Designing a nanobody against ribosomal protein bS6

The target was the bacterial small ribosomal subunit protein bS6: MNAYELTVVLPGKITPAKKKQVLEKIESLIKTLKGKVKKIEEWGEIELAYTIKKNTTGFFLHFILELESKSGKILNSKFRLEEDIIRYLLIKGGDL

The starting nanobody, numbered sequentially along its chain, was: EVQLVESGGGLVQAGGSLRLSCVASGITLSGLLMAWYRQPPGNERDWVATIRPDTPNYADSVKGRFTVSRDNAKNTLYLQMNSLEPEDTATYYCWDFVQFIWGQGTLVTVSS

A model of the two together, with the target as the first chain:
Amino acid sequence: MNAYELTVVLPGKITPAKKKQVLEKIESLIKTLKGKVKKIEEWGEIELAYTIKKNTTGFFLHFILELESKSGKILNSKFRLEEDIIRYLLIKGGDL
Amino acid sequence: EVQLVESGGGLVQAGGSLRLSCVASGITLSGLLMAWYRQPPGNERDWVATIRPDTPNYADSVKGRFTVSRDNAKNTLYLQMNSLEPEDTATYYCWDFVQFIWGQGTLVTVSS
């Protein structure tokens, strides 16, 4: 188990219902990978420096996770399929 | 255009100190989650420190020796490195969690 930081960007105008659905999918996926979600921070709607998939703003979610190092490939494949995730990055990081 | 530019690296003897700077342009650093990472020669990029608006956090290997801070007036993130060891030799990068950008890095070499 290693500490990871995951930043997920959703469309800035995402509805509360879709945001909840995405959040639940992420938490479920982390549980399936036998990881732990240590902290979730909603950074909210932030203006993007460039348009991403036709969005000028993004809704930012930041996660502090514990994962096995091999989980990255699985997360990458699942996040690429998620329509409401317009950008994400998983990096090895530190604790709160 | 958004850029992060690291500087302040160099050659230093073990036990010495360096202060790294990361100057941002095109974005305002105030209130952002920022981090320092390092990549030792031939190895993967490792986390060094994160600074939330008011709270720093450090890798165990650097606790007590390194201090991350920011100067909002200068739009600059700092890493003060004290009691340097040869194992601290690496290229150091700053990271912005909002724009998903790295700087080009600054090399720190610690000789015995």
């Amino acid at each position: 188990m290693n500490a990871y930081e995951l930043t997920v960007v959703l469309p800035g105008k995402i509805t509360p219902a879709k945001k909840k659905q995405v959040l639940e999918k992420i938490e479920s996926l982390i549980k399936t990978l036998k990881g732990k979600v240590k902290k979730i921070e909603e950074w909210g709607e932030i203006e993007l420096a460039y348009t991403i998939k036709k969005n000028t703003t993004g809704f930012f979610l930041h996660f502090i996770l514990e994962l096995e190092s091999k989980s990255g490939k699985i997360l990458n494949s699942k996040f690429r399929l998620e329509e409401d995730i317009i950008r994400y990055l998983l990096i090895k990081g530190g604790d709160l | 255009e958004v850029q992060l530019v690291e500087s302040g690296g160099g050659l230093v003897q073990a036990g010495g100190s360096l202060r790294l700077s990361c100057v941002a342009s095109g974005i305002t650093l105030s209130g952002l989650l920022m981090a320092w990472y390092r990549q030792p020669p031939g190895n993967e990029r490792d986390w060094v420190a994160t600074i939330r608006p008011d709270t720093p956090n450090y890798a165990d290997s650097v606790k007590g020796r390194f201090t991350v801070s920011r100067d909002n007036a200068k739009n600059t993130l700092y890493l003060q490195m004290n009691s340097l060891e040869p194992e601290d030799t690496a290229t150091y990068y700053c990271w912005d969690f909002v724009q998903f950008i790295w700087g080009q890095g600054t090399l720190v070499t610690v000789s015995s």

All structures and effects on binding here were computed, so they are plausible estimates and not measurements.

Round 1 made the swaps V98->I and F100->Q in the binder's CDR3. V98 had rested against the target's W43, I46 and F60, while F100 lay across T7, V9, R87, Y88 and L89. Predicted affinity decreased, and the starting sequence remained the working design. The variant could not be placed reliably on the target. Putting a polar amide where a ring had covered a largely nonpolar patch was a plausible cost, though the two swaps could not be separated.

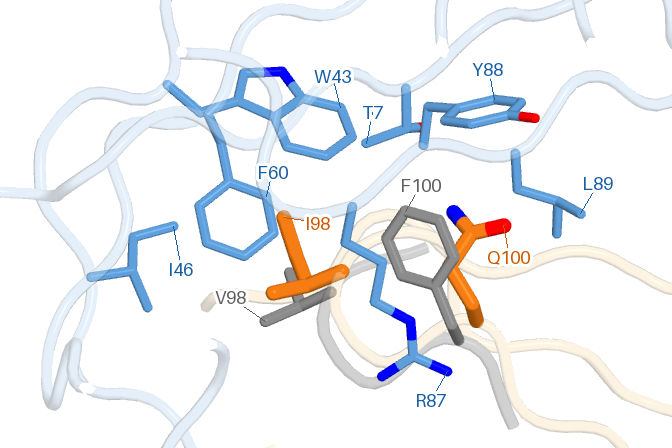
V98->I and F100->Q near target W43, I46, F60, R87 and L89, with old side chains gray, new ones orange and target residues blue. Each close-up shows one of several predicted models, with close polar atoms joined by dashes; only those that persist from model to model count as bonds in the text.

Round 2 paired M34->Q in CDR1 with R52->K in CDR2. M34 had no stable contact, whereas R52 formed a salt bridge with the target's E41 and leaned on L96. Predicted affinity was essentially unchanged, and neither swap was kept. Lysine preserved the positive charge, which may have suited the nearby glutamate, but the placement was too uncertain to show whether the bridge survived.

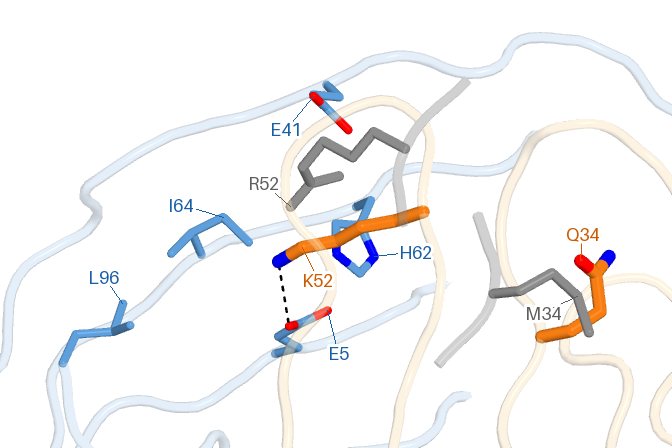
R52->K and M34->Q, with target E5, E41, H62, I64 and L96.

Round 3 replaced both CDR3 phenylalanines, through F97->I and F100->V. F97 had touched the target's E5, W43, H62 and I91, and F100 covered the patch around V9 and L89. The pair was expected to hurt and was dropped. No dependable binding arrangement emerged. Both new residues were hydrophobic, so greasiness alone seemed insufficient, and at least one site probably needed the breadth of a ring.

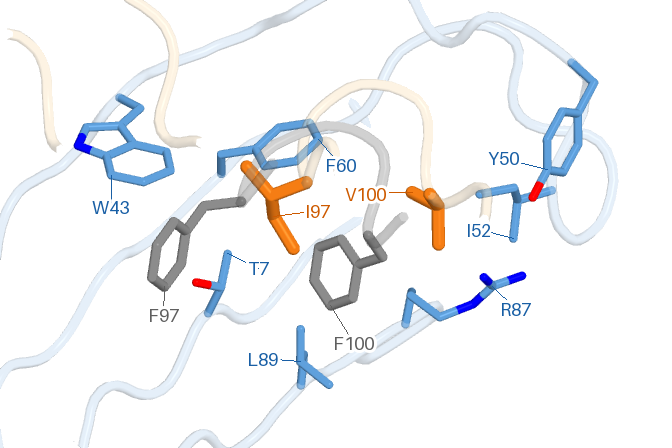
F97->I and F100->V, with target residues including T7, W43, F60, R87 and L89.

Round 4 combined T50->E and N57->V in CDR2 with F97->I and I101->A in CDR3. T50 had grazed the target's E5, and N57 lay against D95 and L96, hydrogen bonding to their backbone. F97 sat by W43 and H62, and I101 had no lasting contact. The set was predicted to weaken binding and was discarded. Its position on the target was unresolved. Possible causes included a new negative charge beside E5, a side chain at 57 unable to hydrogen bond, and the lost ring.

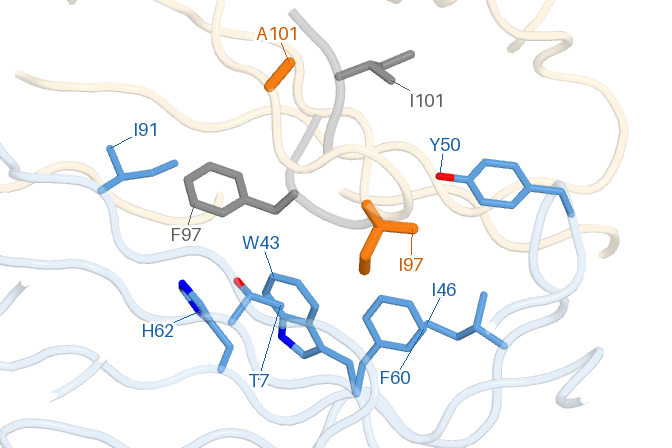
F97->I and I101->A, with target residues including T7, W43, F60, H62 and I91.

Round 5 tried P53->G, N57->S, V98->I and F100->K. The CDR2 residue P53 had no regular partner, N57 held the target's backbone at D95 and L96, and V98 and F100 occupied their nonpolar patches. Predicted affinity fell, so the working design stood. There was no trustworthy complex to inspect, but a lysine at 100 would have brought positive charge near the target's R87, and glycine might have loosened CDR2.

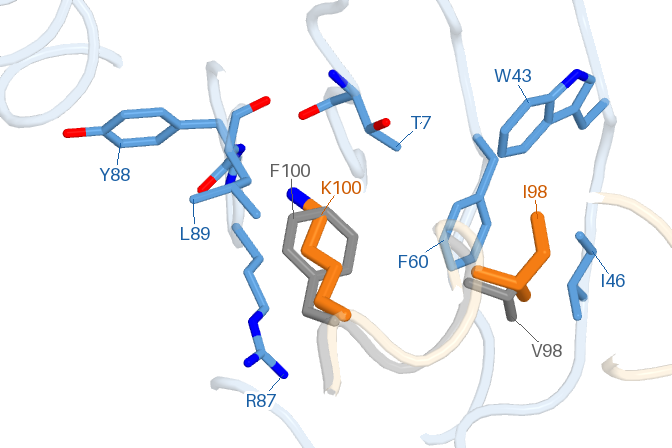
V98->I and F100->K, with target W43, I46, F60, R87, Y88 and L89 among the residues drawn.

Round 6 made the single swap R52->Y, at the binder residue that paired with the target's E41 and touched L96. It was expected to hurt and was not retained. The tyrosine variant found no convincing placement. Its hydroxyl could offer a hydrogen bond, but presumably could not make up for the missing charge.

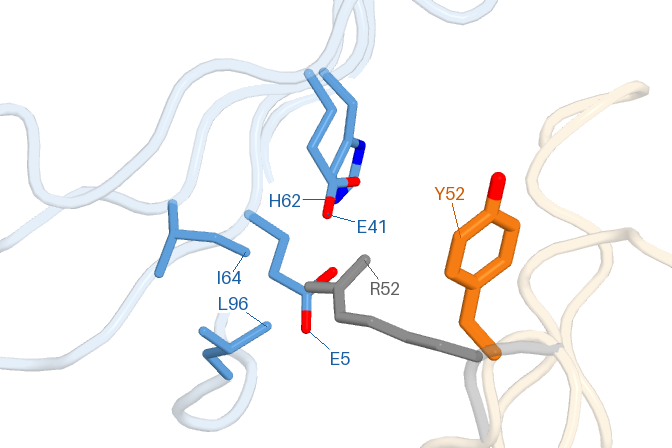
R52->Y, with target E5, E41, H62, I64 and L96.

Round 7 changed the same E41-bridging arginine with R52->M. This swap was predicted to weaken binding, and arginine stayed. The complex was again uncertain. Methionine is long and flexible like arginine, but neutral. Taken with the tyrosine and lysine variants, it suggested that positive charge mattered more here than length.

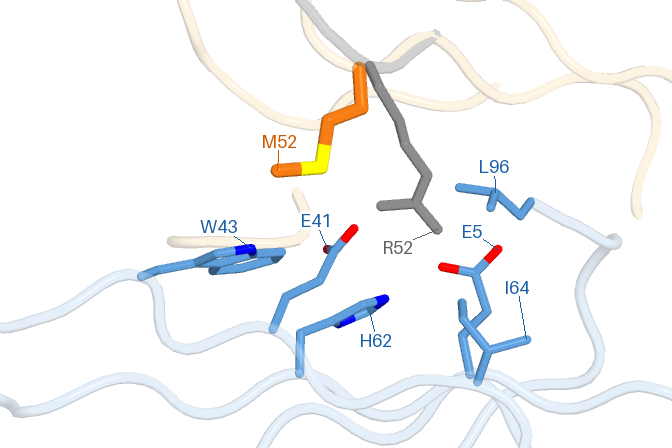
R52->M, with target E5, E41, W43, H62, I64 and L96.

Round 8 brought together L29->K, L33->V and M34->Q in CDR1 and Q99->N in CDR3. L29 and M34 had no consistent contacts. L33 pressed against the target's W43 and H62, and Q99 hydrogen bonded to the backbone of A49. Predicted affinity increased greatly, and this variant became the working design. The binder shifted on the target: V33 touched only W43, N99 merely brushed A49, and V98 lost I46. K29 and Q34 made no stable contacts. These thinner contacts did not explain the gain. A smaller residue at 33 may have let the binder settle differently, but no one swap could be credited.

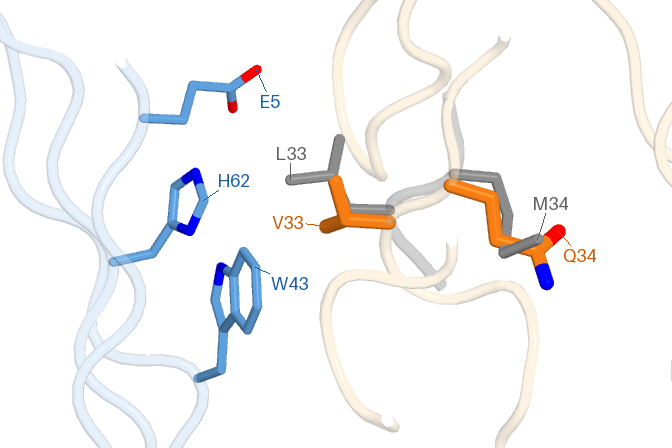
L33->V and M34->Q, with target E5, W43 and H62.

Round 9 tested F100->I alone. In the new working design, F100 lay against the target's V9, R87 and Y88. The swap was predicted to weaken binding severely and was rejected. I100 reached R87 and L89 but not V9 or Y88, and V98 regained I46 without rescuing the design. A compact, branched side chain apparently could not span the surface that the flat ring had covered. This also made the loss of F100 a likely contributor in rounds 1, 3 and 5.

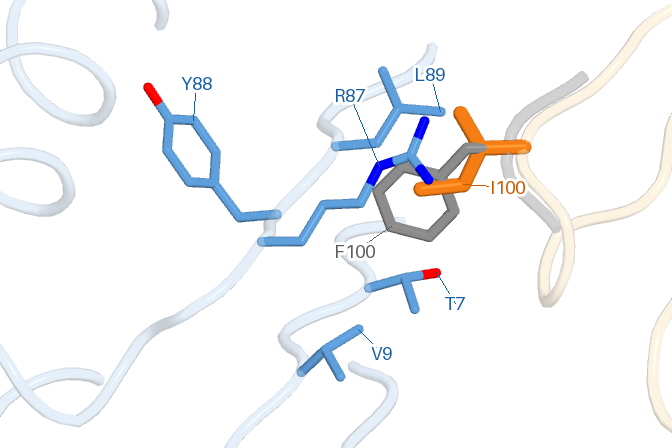
F100->I, with target T7, V9, R87, Y88 and L89.

Round 10 applied V33->S, R52->S, N57->D and F100->I. V33 had rested on the target's W43 and F100 on V9, R87 and Y88, while R52 now only skimmed E41 and N57 had no steady partner. Predicted affinity dropped sharply, and all four were abandoned. The variant lacked a reliable binding position. F100->I had been very costly by itself, so the result said little about the other swaps.

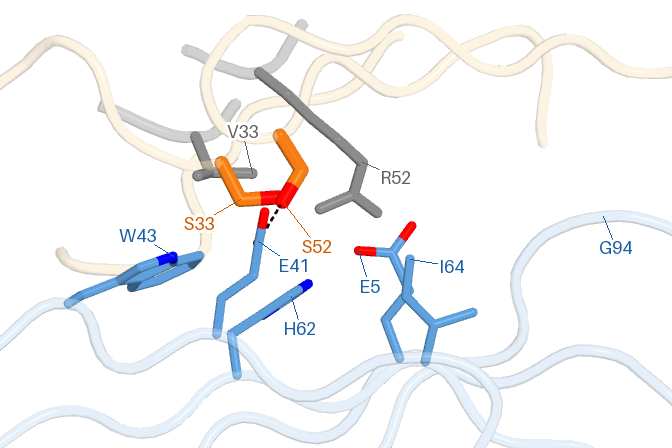
R52->S and V33->S, with target E5, E41, W43, H62, I64 and G94.

Round 11 isolated R52->S, where the arginine had only slight contact with the target's E41. The swap was expected to hurt and was set aside. The binder moved, bringing S52 against W43 and K29 against E47. Its framework residue W47 gained contact with I91 and a backbone hydrogen bond to K92, while W102 lost I91. The added contacts did not account for the decline. Arginine's attraction to the nearby glutamates may have counted even without a close salt bridge.

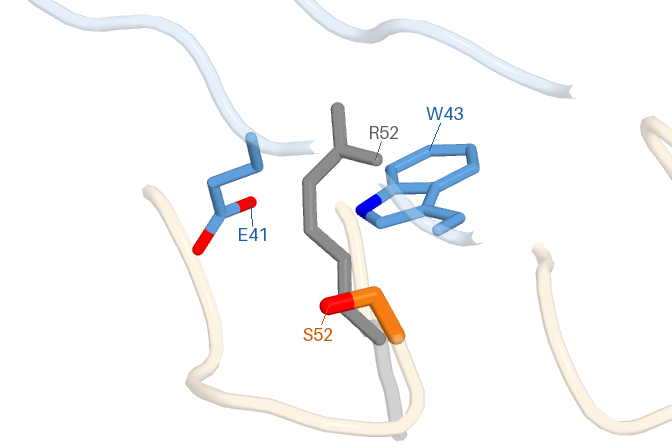
R52->S, with target E41 and W43 and the earlier binder laid onto the new pose.

Round 12 joined D54->T in CDR2 with W95->I in CDR3. The binder's D54 had no persistent contact, and W95 lay against the target's L89. Predicted affinity decreased, leaving the working design as it was. T54 also found no partner, and I95 only grazed L89 and I91. Losing the reach of the large indole ring was the likelier cause, although it was not tested alone.

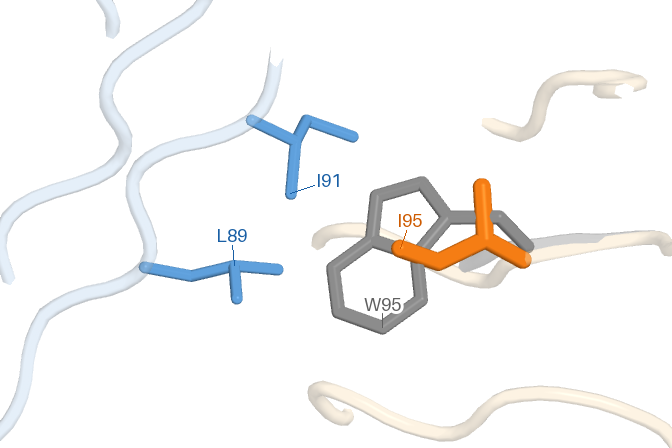
W95->I, with target L89 and I91.

Round 13 introduced I27->L, K29->Y, T50->D and N99->M. The CDR1 residues I27 and K29 had no stable contacts, while T50 and N99 lightly touched the target's E5 and A49, respectively. The combination was predicted to weaken binding greatly and was not kept. No credible complex was obtained. As in round 4, an acid at 50 could have been repelled by E5, but both rounds carried other swaps.

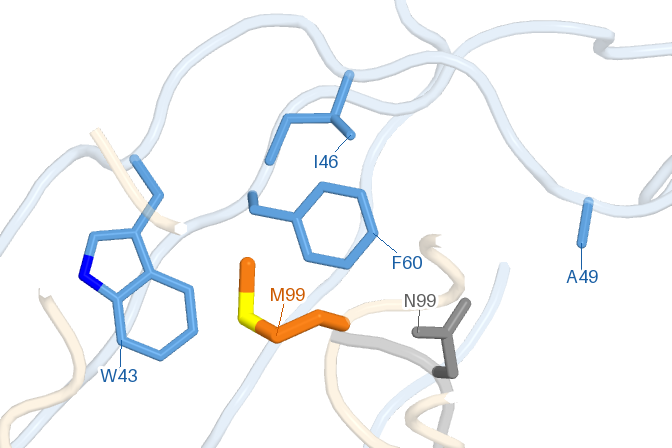
N99->M, with target W43, I46, A49 and F60.

Round 14 made N57->T and V98->I. Neither old residue held a steady contact in the working design. Predicted affinity increased, and both swaps were carried forward. With a shift of the binder, T57 hydrogen bonded to the backbone of the target's D95 and touched L96, and the binder's W47 also reached D95. I98 nestled against W43, I46 and F60. Threonine's hydroxyl and methyl plausibly suited a loop offering both backbone and a leucine, while isoleucine's extra carbon may have filled the nonpolar patch better. The credit could not be divided. V98->I had also appeared in rounds 1 and 5, but there on the starting sequence and alongside the loss of F100.

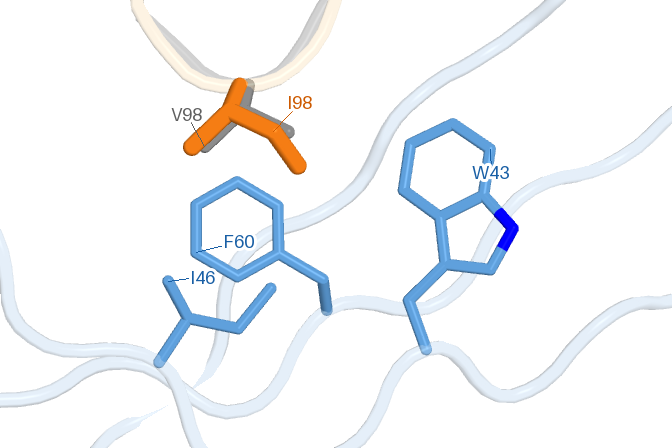
V98->I, with target W43, I46 and F60.

Round 15 made only V33->A, at the CDR1 residue resting on the target's W43. It was predicted to strengthen binding and entered the working design. A33 still touched W43, and the new contacts appeared elsewhere: T50 hydrogen bonded to the target's E5, R52 hydrogen bonded to the backbone of D95, and F100 reached V9. Trimming the side chain probably let neighboring loops fit more closely, in keeping with the earlier step from leucine to valine.

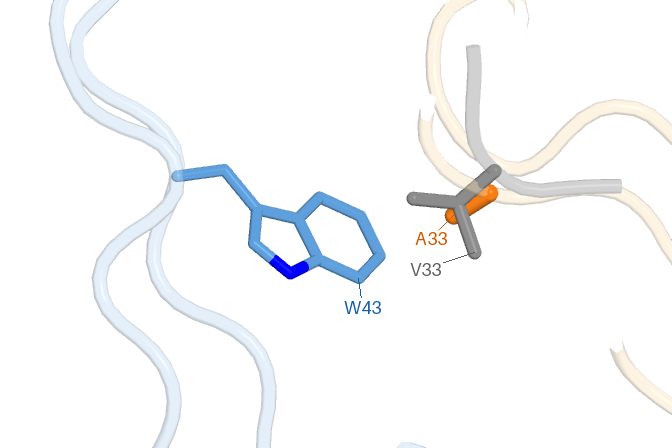
V33->A, with target W43.

Round 16 combined R52->I, T57->M, W95->K and F97->H. R52 by now formed salt bridges with the target's E5 and E41 and lay against W43 and I64. Both R52 and T57 hydrogen bonded to the backbone of D95, and T57 also touched D95 and L96. W95 covered L89 and I91, and F97 met E5, W43, H62 and I91. The set was expected to hurt badly and was rejected. The variant had no well-defined placement. It put nonpolar residues at polar anchors and more polar ones on hydrophobic surface, so several losses probably added up.

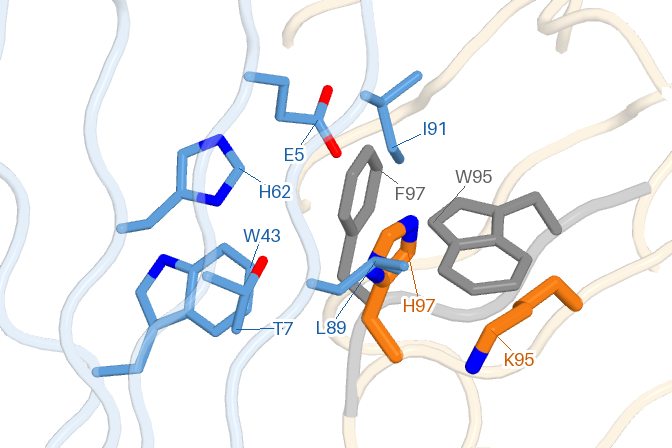
F97->H and W95->K, with target E5, T7, W43, H62, L89 and I91.

The best design overall came from round 15 and carried L29->K, L33->A, M34->Q, N57->T, V98->I and Q99->N. Its modelled interface was confident, and its predicted affinity was far above that of the start. Its sequence was: EVQLVESGGGLVQAGGSLRLSCVASGITKSGLAQAWYRQPPGNERDWVATIRPDTPTYADSVKGRFTVSRDNAKNTLYLQMNSLEPEDTATYYCWDFINFIWGQGTLVTVSS

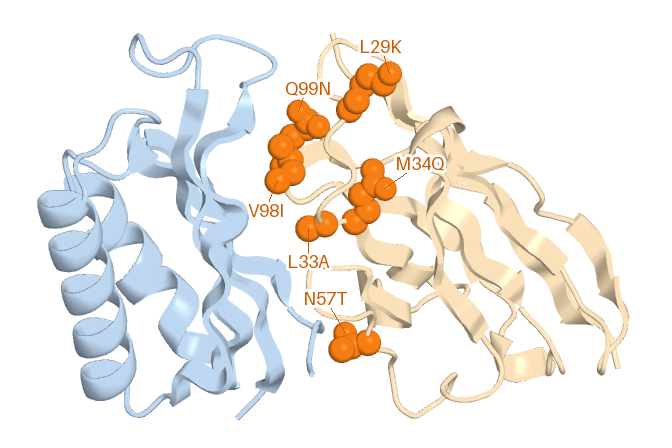
The whole final complex, with the target pale blue, the binder pale orange and side chains that differ from the start as orange spheres.

The predictions favored a binder that covered the target's strands with large hydrophobic CDR3 side chains: W95 on L89 and I91, F97 by W43, H62 and I91, I98 on W43, I46 and F60, and F100 across T7, V9 and R87 to L89. The case for a ring was clearest at 100, since the others were changed only in combination. Framework residues Y37, W47 and W102, never varied, extended the interface along the target's I91 to D95. Beside the target's W43, position 33 did best with a small alanine.

In CDR2, the predictions favored a positive residue at 52, best supported as arginine, facing the target's E5 and E41. Small hydrogen-bonding threonines fitted at 50, by E5, and at 57, by the backbone of D95. The binder's D54 paired with the target's K39, though it also sat near the like charge of E41. The predictions argued against a neutral residue at 52, a smaller or polar replacement for F100 and extra bulk at 33, and more tentatively against an acid at 50 or the loss of the rings at 95 and 97.